# Substitutions in an antibody Fv against TusB

A lysine in a loop of the sulfurtransferase complex subunit TusB, from Enterobacteriaceae, lay between the heavy chain (HC) and light chain (LC) of the starting antibody, touching both. All structures and binding outcomes described here were computed predictions, and none was measured.

TusB sequence: MLYILSNSPLCCNFVLLLDILNKNDDLILIQDGVLAGLSNSIFYKKIRHMKYQKQLSIFAIQNDIVTRGLLNNFSKEIIIIDYKQFVDLTVKHKQQILWS

Starting Fv: VH: QVQLVESGGGVVRPGRSLRLSCAASGFTFSDYDMNWVRQAPGKGLEWVAYISSNGALKYYRDSVKGRFTISRDDSKNTLYLQMNSLRTEDTAVYYCARDLHSPFSSIPNPGAMDVWGLGTTVTVSS VL: DIVMTQSPLSLSVTPGEPASISCRSSQSHVDEDDVIIVDWYLQKPGHSPQLLIYLTSKRFSGVPDRFSGSGSGTEYTLKISRVEAEDVGVYYCMQSGPDPDTFGQGTKLEIK

Folding the sequences together gives this model.
Amino acid sequence: MLYILSNSPLCCNFVLLLDILNKNDDLILIQDGVLAGLSNSIFYKKIRHMKYQKQLSIFAIQNDIVTRGLLNNFSKEIIIIDYKQFVDLTVKHKQQILWS
Amino acid sequence: QVQLVESGGGVVRPGRSLRLSCAASGFTFSDYDMNWVRQAPGKGLEWVAYISSNGALKYYRDSVKGRFTISRDDSKNTLYLQMNSLRTEDTAVYYCARDLHSPFSSIPNPGAMDVWGLGTTVTVSS
Amino acid sequence: DIVMTQSPLSLSVTPGEPASISCRSSQSHVDEDDVIIVDWYLQKPGHSPQLLIYLTSKRFSGVPDRFSGSGSGTEYTLKISRVEAEDVGVYYCMQSGPDPDTFGQGTKLEIK
Repeated sequence: MLYILSNSPLCCNFVLLLDILNKNDDLILIQDGVLAGLSNSIFYKKIRHMKYQKQLSIFAIQNDIVTRGLLNNFSKEIIIIDYKQFVDLTVKHKQQILWS
Repeated sequence: QVQLVESGGGVVRPGRSLRLSCAASGFTFSDYDMNWVRQAPGKGLEWVAYISSNGALKYYRDSVKGRFTISRDDSKNTLYLQMNSLRTEDTAVYYCARDLHSPFSSIPNPGAMDVWGLGTTVTVSS
Repeated sequence: DIVMTQSPLSLSVTPGEPASISCRSSQSHVDEDDVIIVDWYLQKPGHSPQLLIYLTSKRFSGVPDRFSGSGSGTEYTLKISRVEAEDVGVYYCMQSGPDPDTFGQGTKLEIK
């Protein structure tokens, strides 16, 4: 299943999202959701913990990082992808969930 | 065969510049994050710089920030380290190293380096 | 920066005997999300480093099963169940938890 975060992790139950993900799911951060991928985010440690515990892949769209000026502070724990790779990710999964 | 080969090392005076290259072969270079790690004579290993597979993220140890620039050219399967304003404490063997993390792997990116080059020697002395 | 302190710094082992190398982080364990990931490398004399253990306990491809890694919190251990002559070299731990990645100072393993 593909989970899509488009809102700031401070404006939704982001910890619950991390808890429900499993090894066959992917998470992509878009729009304000890219704030979850900052290396100085309060969620940084939780993201690392859940990634290693569940062997997750977490993605973020490069354009949304760059337009917000976040690239120099972005975590290497998150896989930065372009729009073509995002399309490939949506094809990989039969279902997508917009997390709000 | 997966291989990394560094070049561009040499002897230079403090304040000068060098450009290191690392030629990659035997794997899809554009899929992998890459690192530079150095080892001063008789000393341990020290991480220097990181670049993500798409080149978007670059990280440096504090002592080299503003002086060193990591880059990659995926069309040439080559990693670079531009070293400006060299200091005597930059004297080391410089290794390029492939990050274990791959877009096709569920393994988290822990900074583990599975393929290392042979190293190129940089000596900075008066 | 996290300092990784290895112990011992030098180790002399009779072939066939076990060896143990510890690596301790300067960061105290605070809660369940304070995860440090430790990797182990061997640098044989005259060679580049090679990966032995990643994700604290996973053996890298081609590494003999006499090598094992363990640890949590601030203490991490590499064990060699039966040392062989080819195991000679310098062992480094590396943490990849908080940035930047940092190596221990190294442990030299020699054969008696």

Numbering runs sequentially along each chain. Antibody residues carry HC or LC, and unprefixed residues belong to TusB. The lysine, K76, rested against HC Y50 and HC L57 and formed salt bridges with LC D99 and LC D101. Each candidate was made from the best design so far, called the template.

## HC L57F + HC S106D

HC L57 sat among L71, F74, K76 and I80, while HC S106 grazed Q55 and S57. The pair was predicted to impair binding severely. No reliable pose emerged, so crowding by the larger phenylalanine remained only a possible explanation.

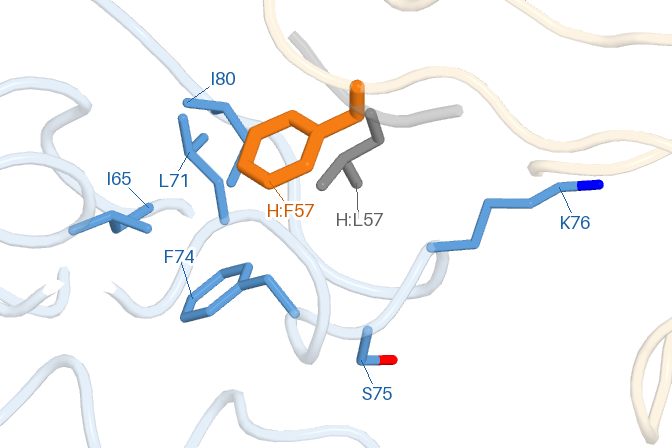
HC L57F, with the old side chain gray, the new one orange, and TusB residues including L71, F74, K76 and I80 blue. Here and below, any dashes link polar atoms that lie close in one sampled model; a bond that most other predictions lack is treated as absent in the text.

## HC P103I

HC P103, in CDR-H3, had no lasting contact with TusB. Isoleucine was superior by the score and entered the template. It lightly touched I79 and Q85, while HC P108 gained a backbone hydrogen bond to K51 and HC P110 met K76. Removing proline's constraint may have let the loop settle better.

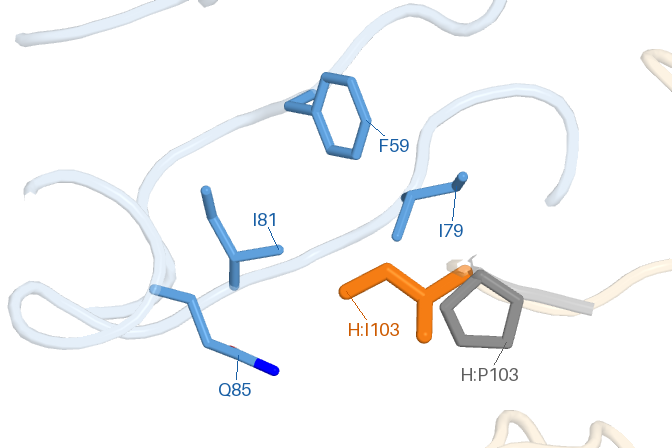
HC P103I beside TusB F59, I79, I81 and Q85.

## HC P108D + LC E32L

HC P108 lay against K51 and Q55, and LC E32 against H49, with backbone hydrogen bonds to K51 and H49 respectively. These substitutions were predicted to destabilize the complex greatly. HC D108 formed a salt bridge with K51, but the LC L32 backbone now bonded to K45, and LC D33 lost K45 and K46. This rearrangement of CDR-L1 may have outweighed the new charge pairing.

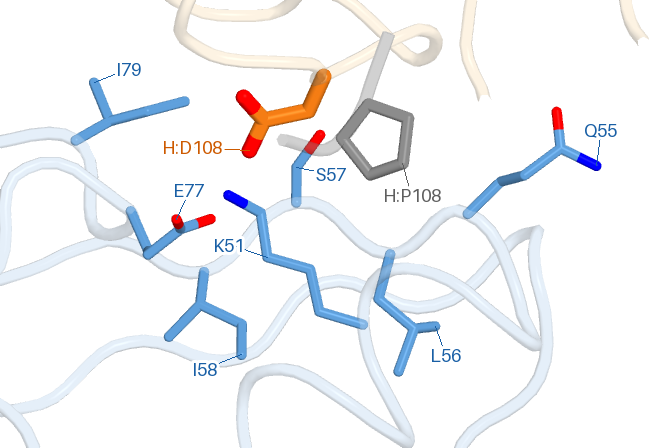
HC P108D near TusB K51, Q55, S57 and E77.

## HC H101Y + LC D33Y

HC H101 leaned on I79. LC D33 touched K45, formed a salt bridge with K46 and hydrogen-bonded to H49. By the score, this candidate was inferior. LC Y33 lay against K46 and H49, whereas HC Y101 found no steady partner, and HC P108 and HC P110 lost their recent gains. A loosened CDR-H3 was a plausible cause.

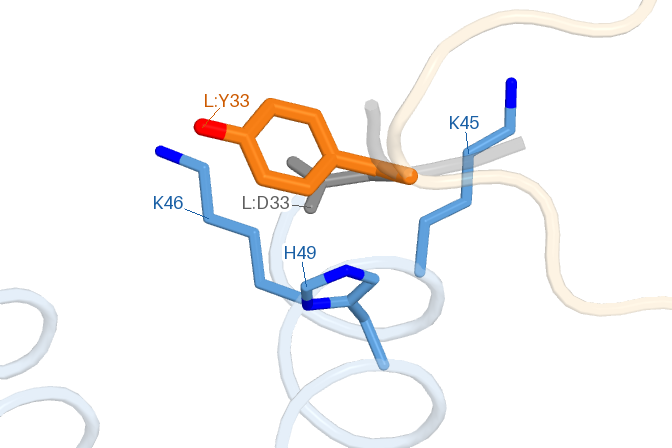
LC D33Y with TusB K45, K46 and H49.

## LC D33Y + LC P100S

LC D33 still engaged K45, K46 and H49, and LC P100, in CDR-L3, made no persistent contact. The combination was predicted to improve binding and became the template. LC Y33 spread across those helix residues, and LC S100 brushed K76. CDR-H2 gained contacts with Q62, L71 and N72, although LC D99 lost its bridge to K76.

An aromatic ring can cover both histidine and the hydrocarbon stems of lysines, which may have compensated for the lost charge. The result also pointed to HC H101Y as the previous candidate's liability, though neither new substitution was tested alone.

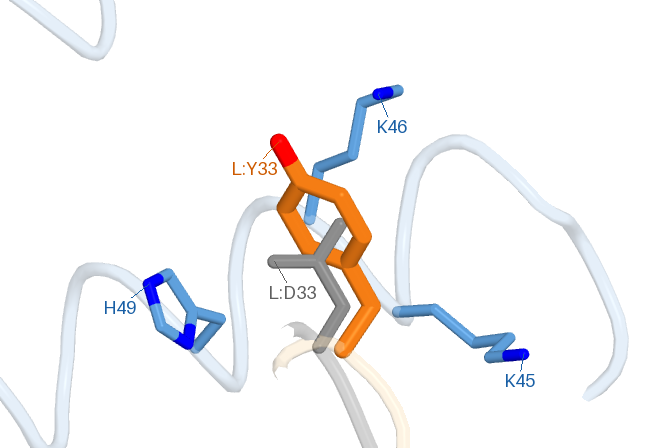
LC D33Y alongside TusB K45, K46 and H49.

## HC Y59N + LC P98I

HC Y59 hydrogen-bonded to the backbones of N72 and F74 and flanked K76. LC P98 touched S39, Y44 and S75 and paired its backbone with that of K76. The candidate scored as far inferior. HC N59 only skimmed K76, LC I98 kept just Y44, and LC G97 lost its backbone bond to K76. Asparagine was probably too short to replace tyrosine, and losing proline may have reshaped CDR-L3.

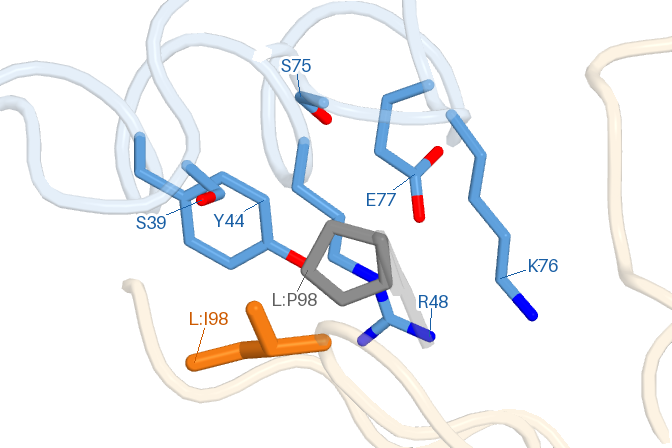
LC P98I among TusB S39, Y44, S75 and K76.

## LC S96H + LC S100P

LC S96 bonded to R48 through its backbone, and LC S100, here returned to proline, lay at the edge of K76. Impaired binding was predicted. LC H96 kept the R48 bond, but LC P100 left the target, and the bonds from LC G97 to K76 and HC Y59 to N72 disappeared. This suggested, without isolating the effect, that LC S100 supported a favorable loop shape.

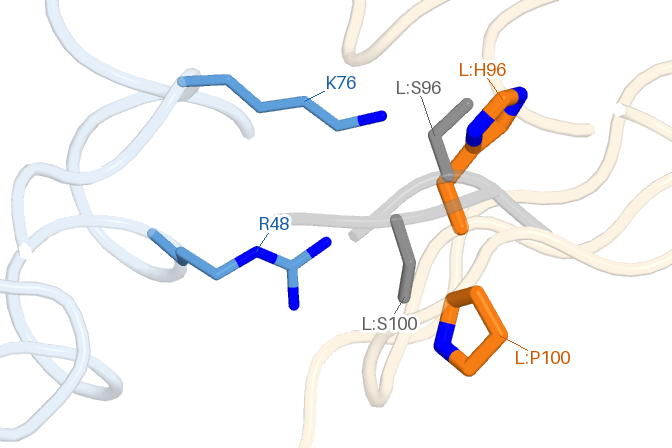
LC S96H + LC S100P with TusB R48 and K76.

## HC L57D + LC S100G

HC L57 nestled against L71, K76 and I80, and LC S100 touched K76 faintly. The prediction was a strongly destabilized complex, with no dependable pose. Burying a carboxylate beside hydrophobic residues was probably costly, and glycine may also have loosened CDR-L3.

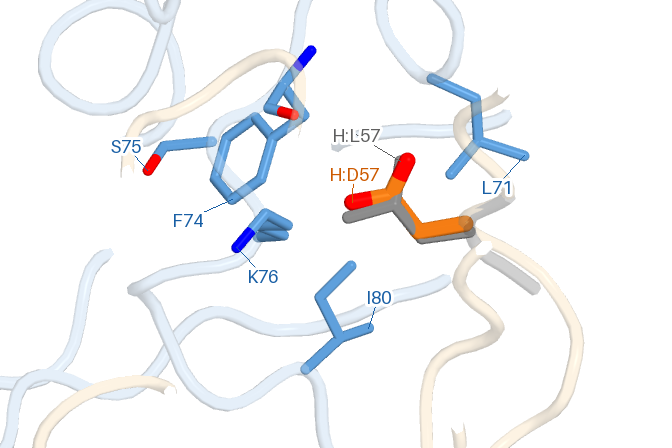
HC L57D overlaid on the template's pose, with TusB L71, F74, K76 and I80.

## HC S52N + HC G111N

Neither HC S52 in CDR-H2 nor HC G111 in CDR-H3 contacted TusB consistently. Together the asparagines were predicted to stabilize the complex, and both were carried forward. HC N52 just reached I80, and HC N111 grazed K76 and E77. Elsewhere, HC A56 met L71, HC N109 met I79, and LC D31 formed a salt bridge with K45, so the benefit seemed largely indirect.

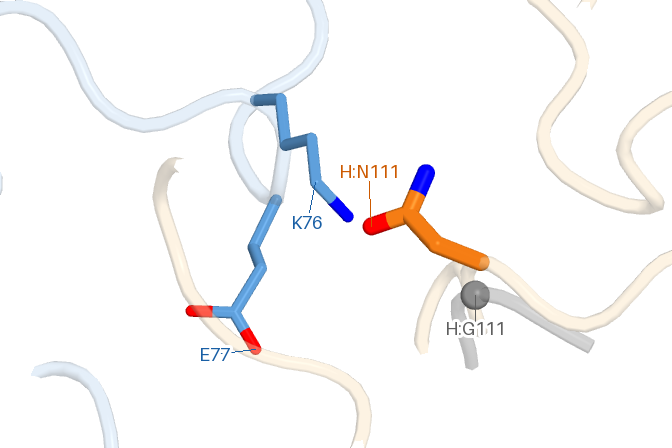
HC G111N next to TusB K76 and E77.

## HC I103A

HC I103 now rested on I79. Alanine left the score essentially unchanged, and the template stayed. HC A103 made glancing contact with F59, I79 and Q85, while HC N109 lost I79 and LC D31 lost its K45 bridge. The earlier gain here may therefore have owed more to removing proline than to adding bulk.

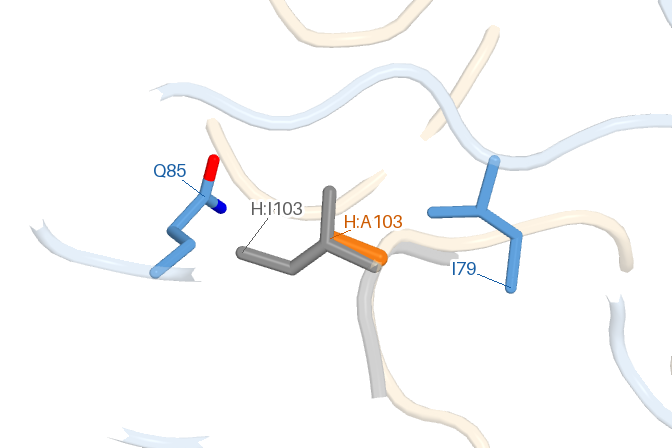
HC I103A near TusB I79 and Q85.

## HC N54Q + HC N111Q

HC N54 hydrogen-bonded to Q62, and HC N111 skirted K76 and E77. Predicted binding was about the same, so neither glutamine was kept. HC Q54 touched Q62 and I80 and bonded to Q85, while HC Q111 bonded to K76. The cost of ordering longer side chains, or the loss of the LC D31 bridge to K45, may have offset these gains.

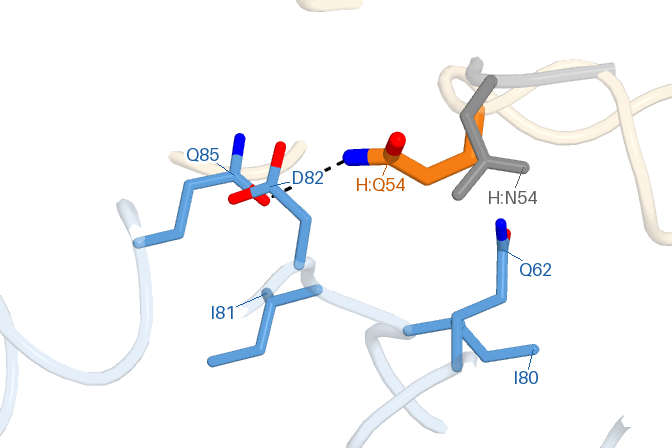
HC N54Q among TusB Q62, I80 and Q85.

## LC G97T

The backbone of LC G97 hydrogen-bonded to K76. Threonine was comparable by the score and was not adopted. The bond survived, and LC P98 additionally touched R48, suggesting that this backbone contact did not require glycine.

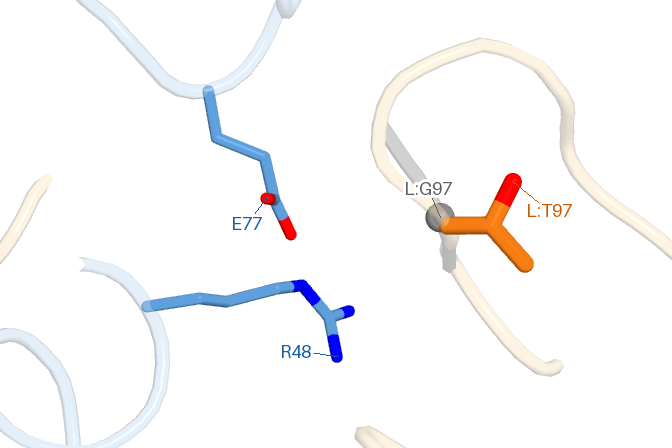
LC G97T beside TusB R48 and E77.

## HC L57E + LC V35Y

HC L57 contacted L71, K76 and I80, while LC V35 lay against H49 and bonded to R48 through its backbone. Binding was predicted to be greatly impaired, and the Fv could not be placed reliably. Phenylalanine, aspartate and glutamate at HC 57 had now all accompanied this outcome. That implied a need for leucine's shape and hydrophobicity, although each had come with another substitution.

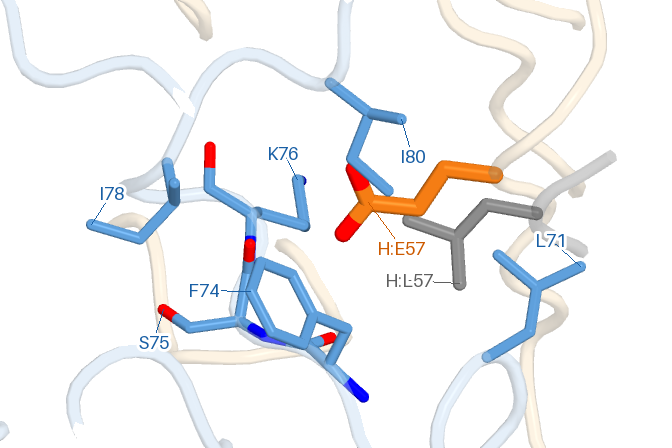
HC L57E amid TusB L71, F74, K76 and I80.

## HC A56L

HC A56 touched L71. With leucine, predicted stability was roughly unchanged, and the template kept alanine. HC L56 reached both Q62 and L71, but HC L57 traded L71 for F74, so the extra bulk seemed mainly to redistribute packing.

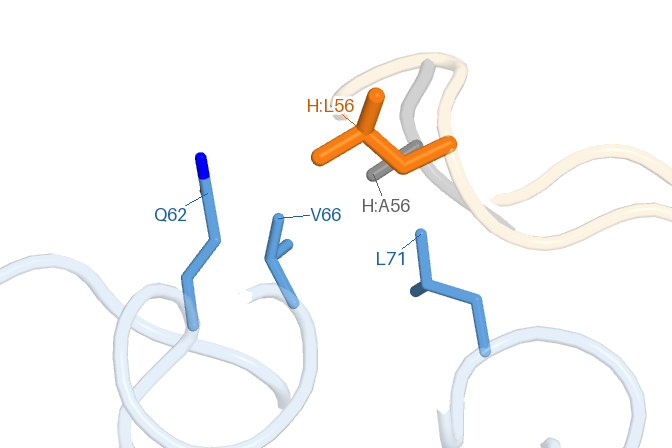
HC A56L with TusB Q62, V66 and L71.

## HC D33N + LC V35K

HC D33, in CDR-H1, lay just within reach of K76, and LC V35 engaged R48 and H49. This candidate was inferior by the score. HC N33 had no steady contact, and LC K35 kept the R48 backbone bond but lost H49. Both substitutions made the Fv more positive, which probably suited this basic surface poorly.

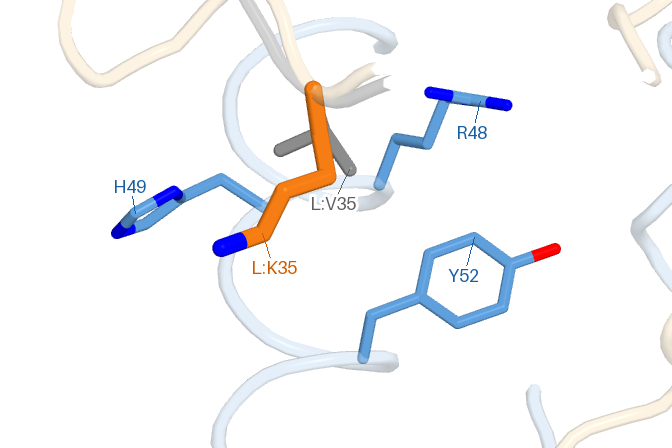
LC V35K near TusB R48, H49 and Y52.

## LC P98F

LC P98 sat against S39 and S75, its backbone bonded to that of K76. Phenylalanine was predicted to destabilize the complex. Those contacts persisted, but LC S96 lost its backbone bond to R48. Proline may have held CDR-L3 in shape, consistent with the earlier isoleucine candidate.

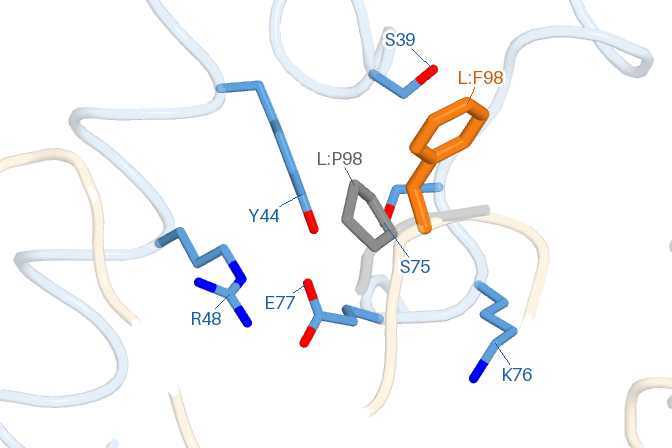
LC P98F among TusB S39, R48, S75 and K76.

## LC K58S

LC K58, in CDR-L2, made marginal contact with Q55. Serine had little predicted effect on binding and was not retained. It lost Q55, HC N109 lost I79 and LC D31 lost its K45 bridge, while HC F104 met F59. The position appeared peripheral.

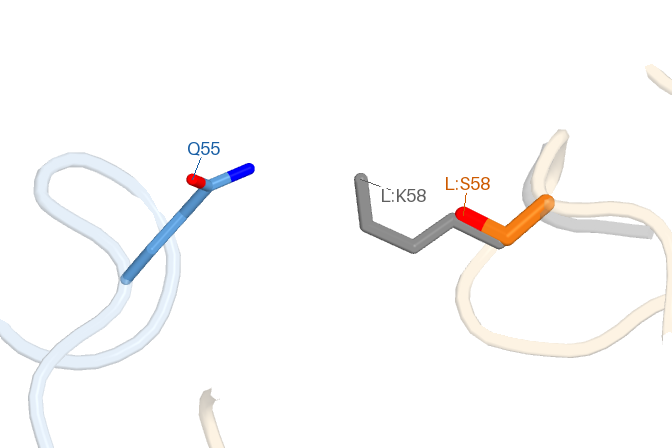
LC K58S beside TusB Q55.

## LC V35S + LC D101E

LC V35 held R48 and H49, and LC D101 formed a salt bridge with K76. The pair was predicted to impair binding. LC E101 preserved that bridge, but LC S35 only grazed its partners. As with lysine at LC 35, the loss of valine's packing against H49 was a likely cause, although the longer glutamate may have contributed.

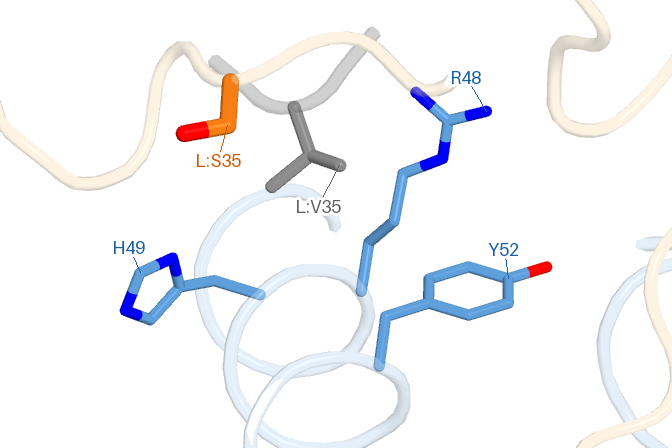
LC V35S with TusB R48, H49 and Y52.

## HC S52N + HC P103I + HC G111N + LC D33Y + LC P100S

The best design carried these substitutions. It was far superior to the start by the score, and its interface was predicted with confidence.

Final Fv: VH: QVQLVESGGGVVRPGRSLRLSCAASGFTFSDYDMNWVRQAPGKGLEWVAYINSNGALKYYRDSVKGRFTISRDDSKNTLYLQMNSLRTEDTAVYYCARDLHSIFSSIPNPNAMDVWGLGTTVTVSS VL: DIVMTQSPLSLSVTPGEPASISCRSSQSHVDEYDVIIVDWYLQKPGHSPQLLIYLTSKRFSGVPDRFSGSGSGTEYTLKISRVEAEDVGVYYCMQSGPDSDTFGQGTKLEIK

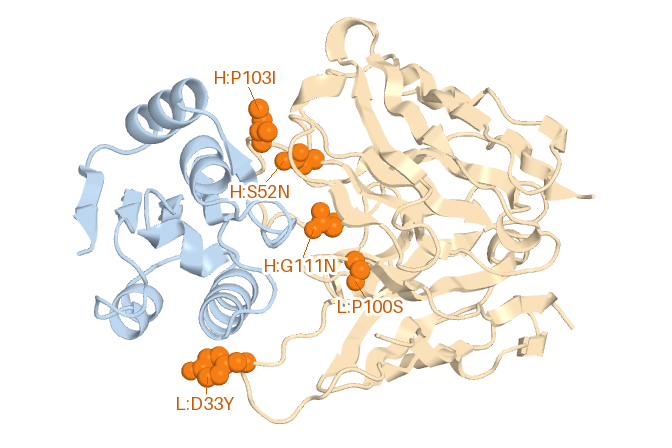
The whole final complex, with TusB pale blue, the Fv pale orange, and side chains that differ from the start as orange spheres.

## What TusB wants from a binder

The predictions favored enclosing K76, with tyrosines at HC 50 and HC 59, a carboxylate at LC 101, and backbone bonds from LC 97 and LC 98. Proline was preferred at LC 98, and serine seemed preferable to proline at LC 100. Nearby, L71 and I80 favored leucine at HC 57, while I79 was served by histidine at HC 101 and either isoleucine or alanine at HC 103.

Along the K45 to Y52 helix, the favored design placed aspartates near K45, tyrosine at LC 33 and compact valine at LC 35 against H49, and aliphatic side chains against Y52.

The predictions argued against acidic or aromatic residues at HC 57, shortening HC Y59, replacing LC P98, and polar or positive residues at LC 35, though most of this evidence came from paired substitutions. Extra contacts from longer side chains did not by themselves improve predicted binding.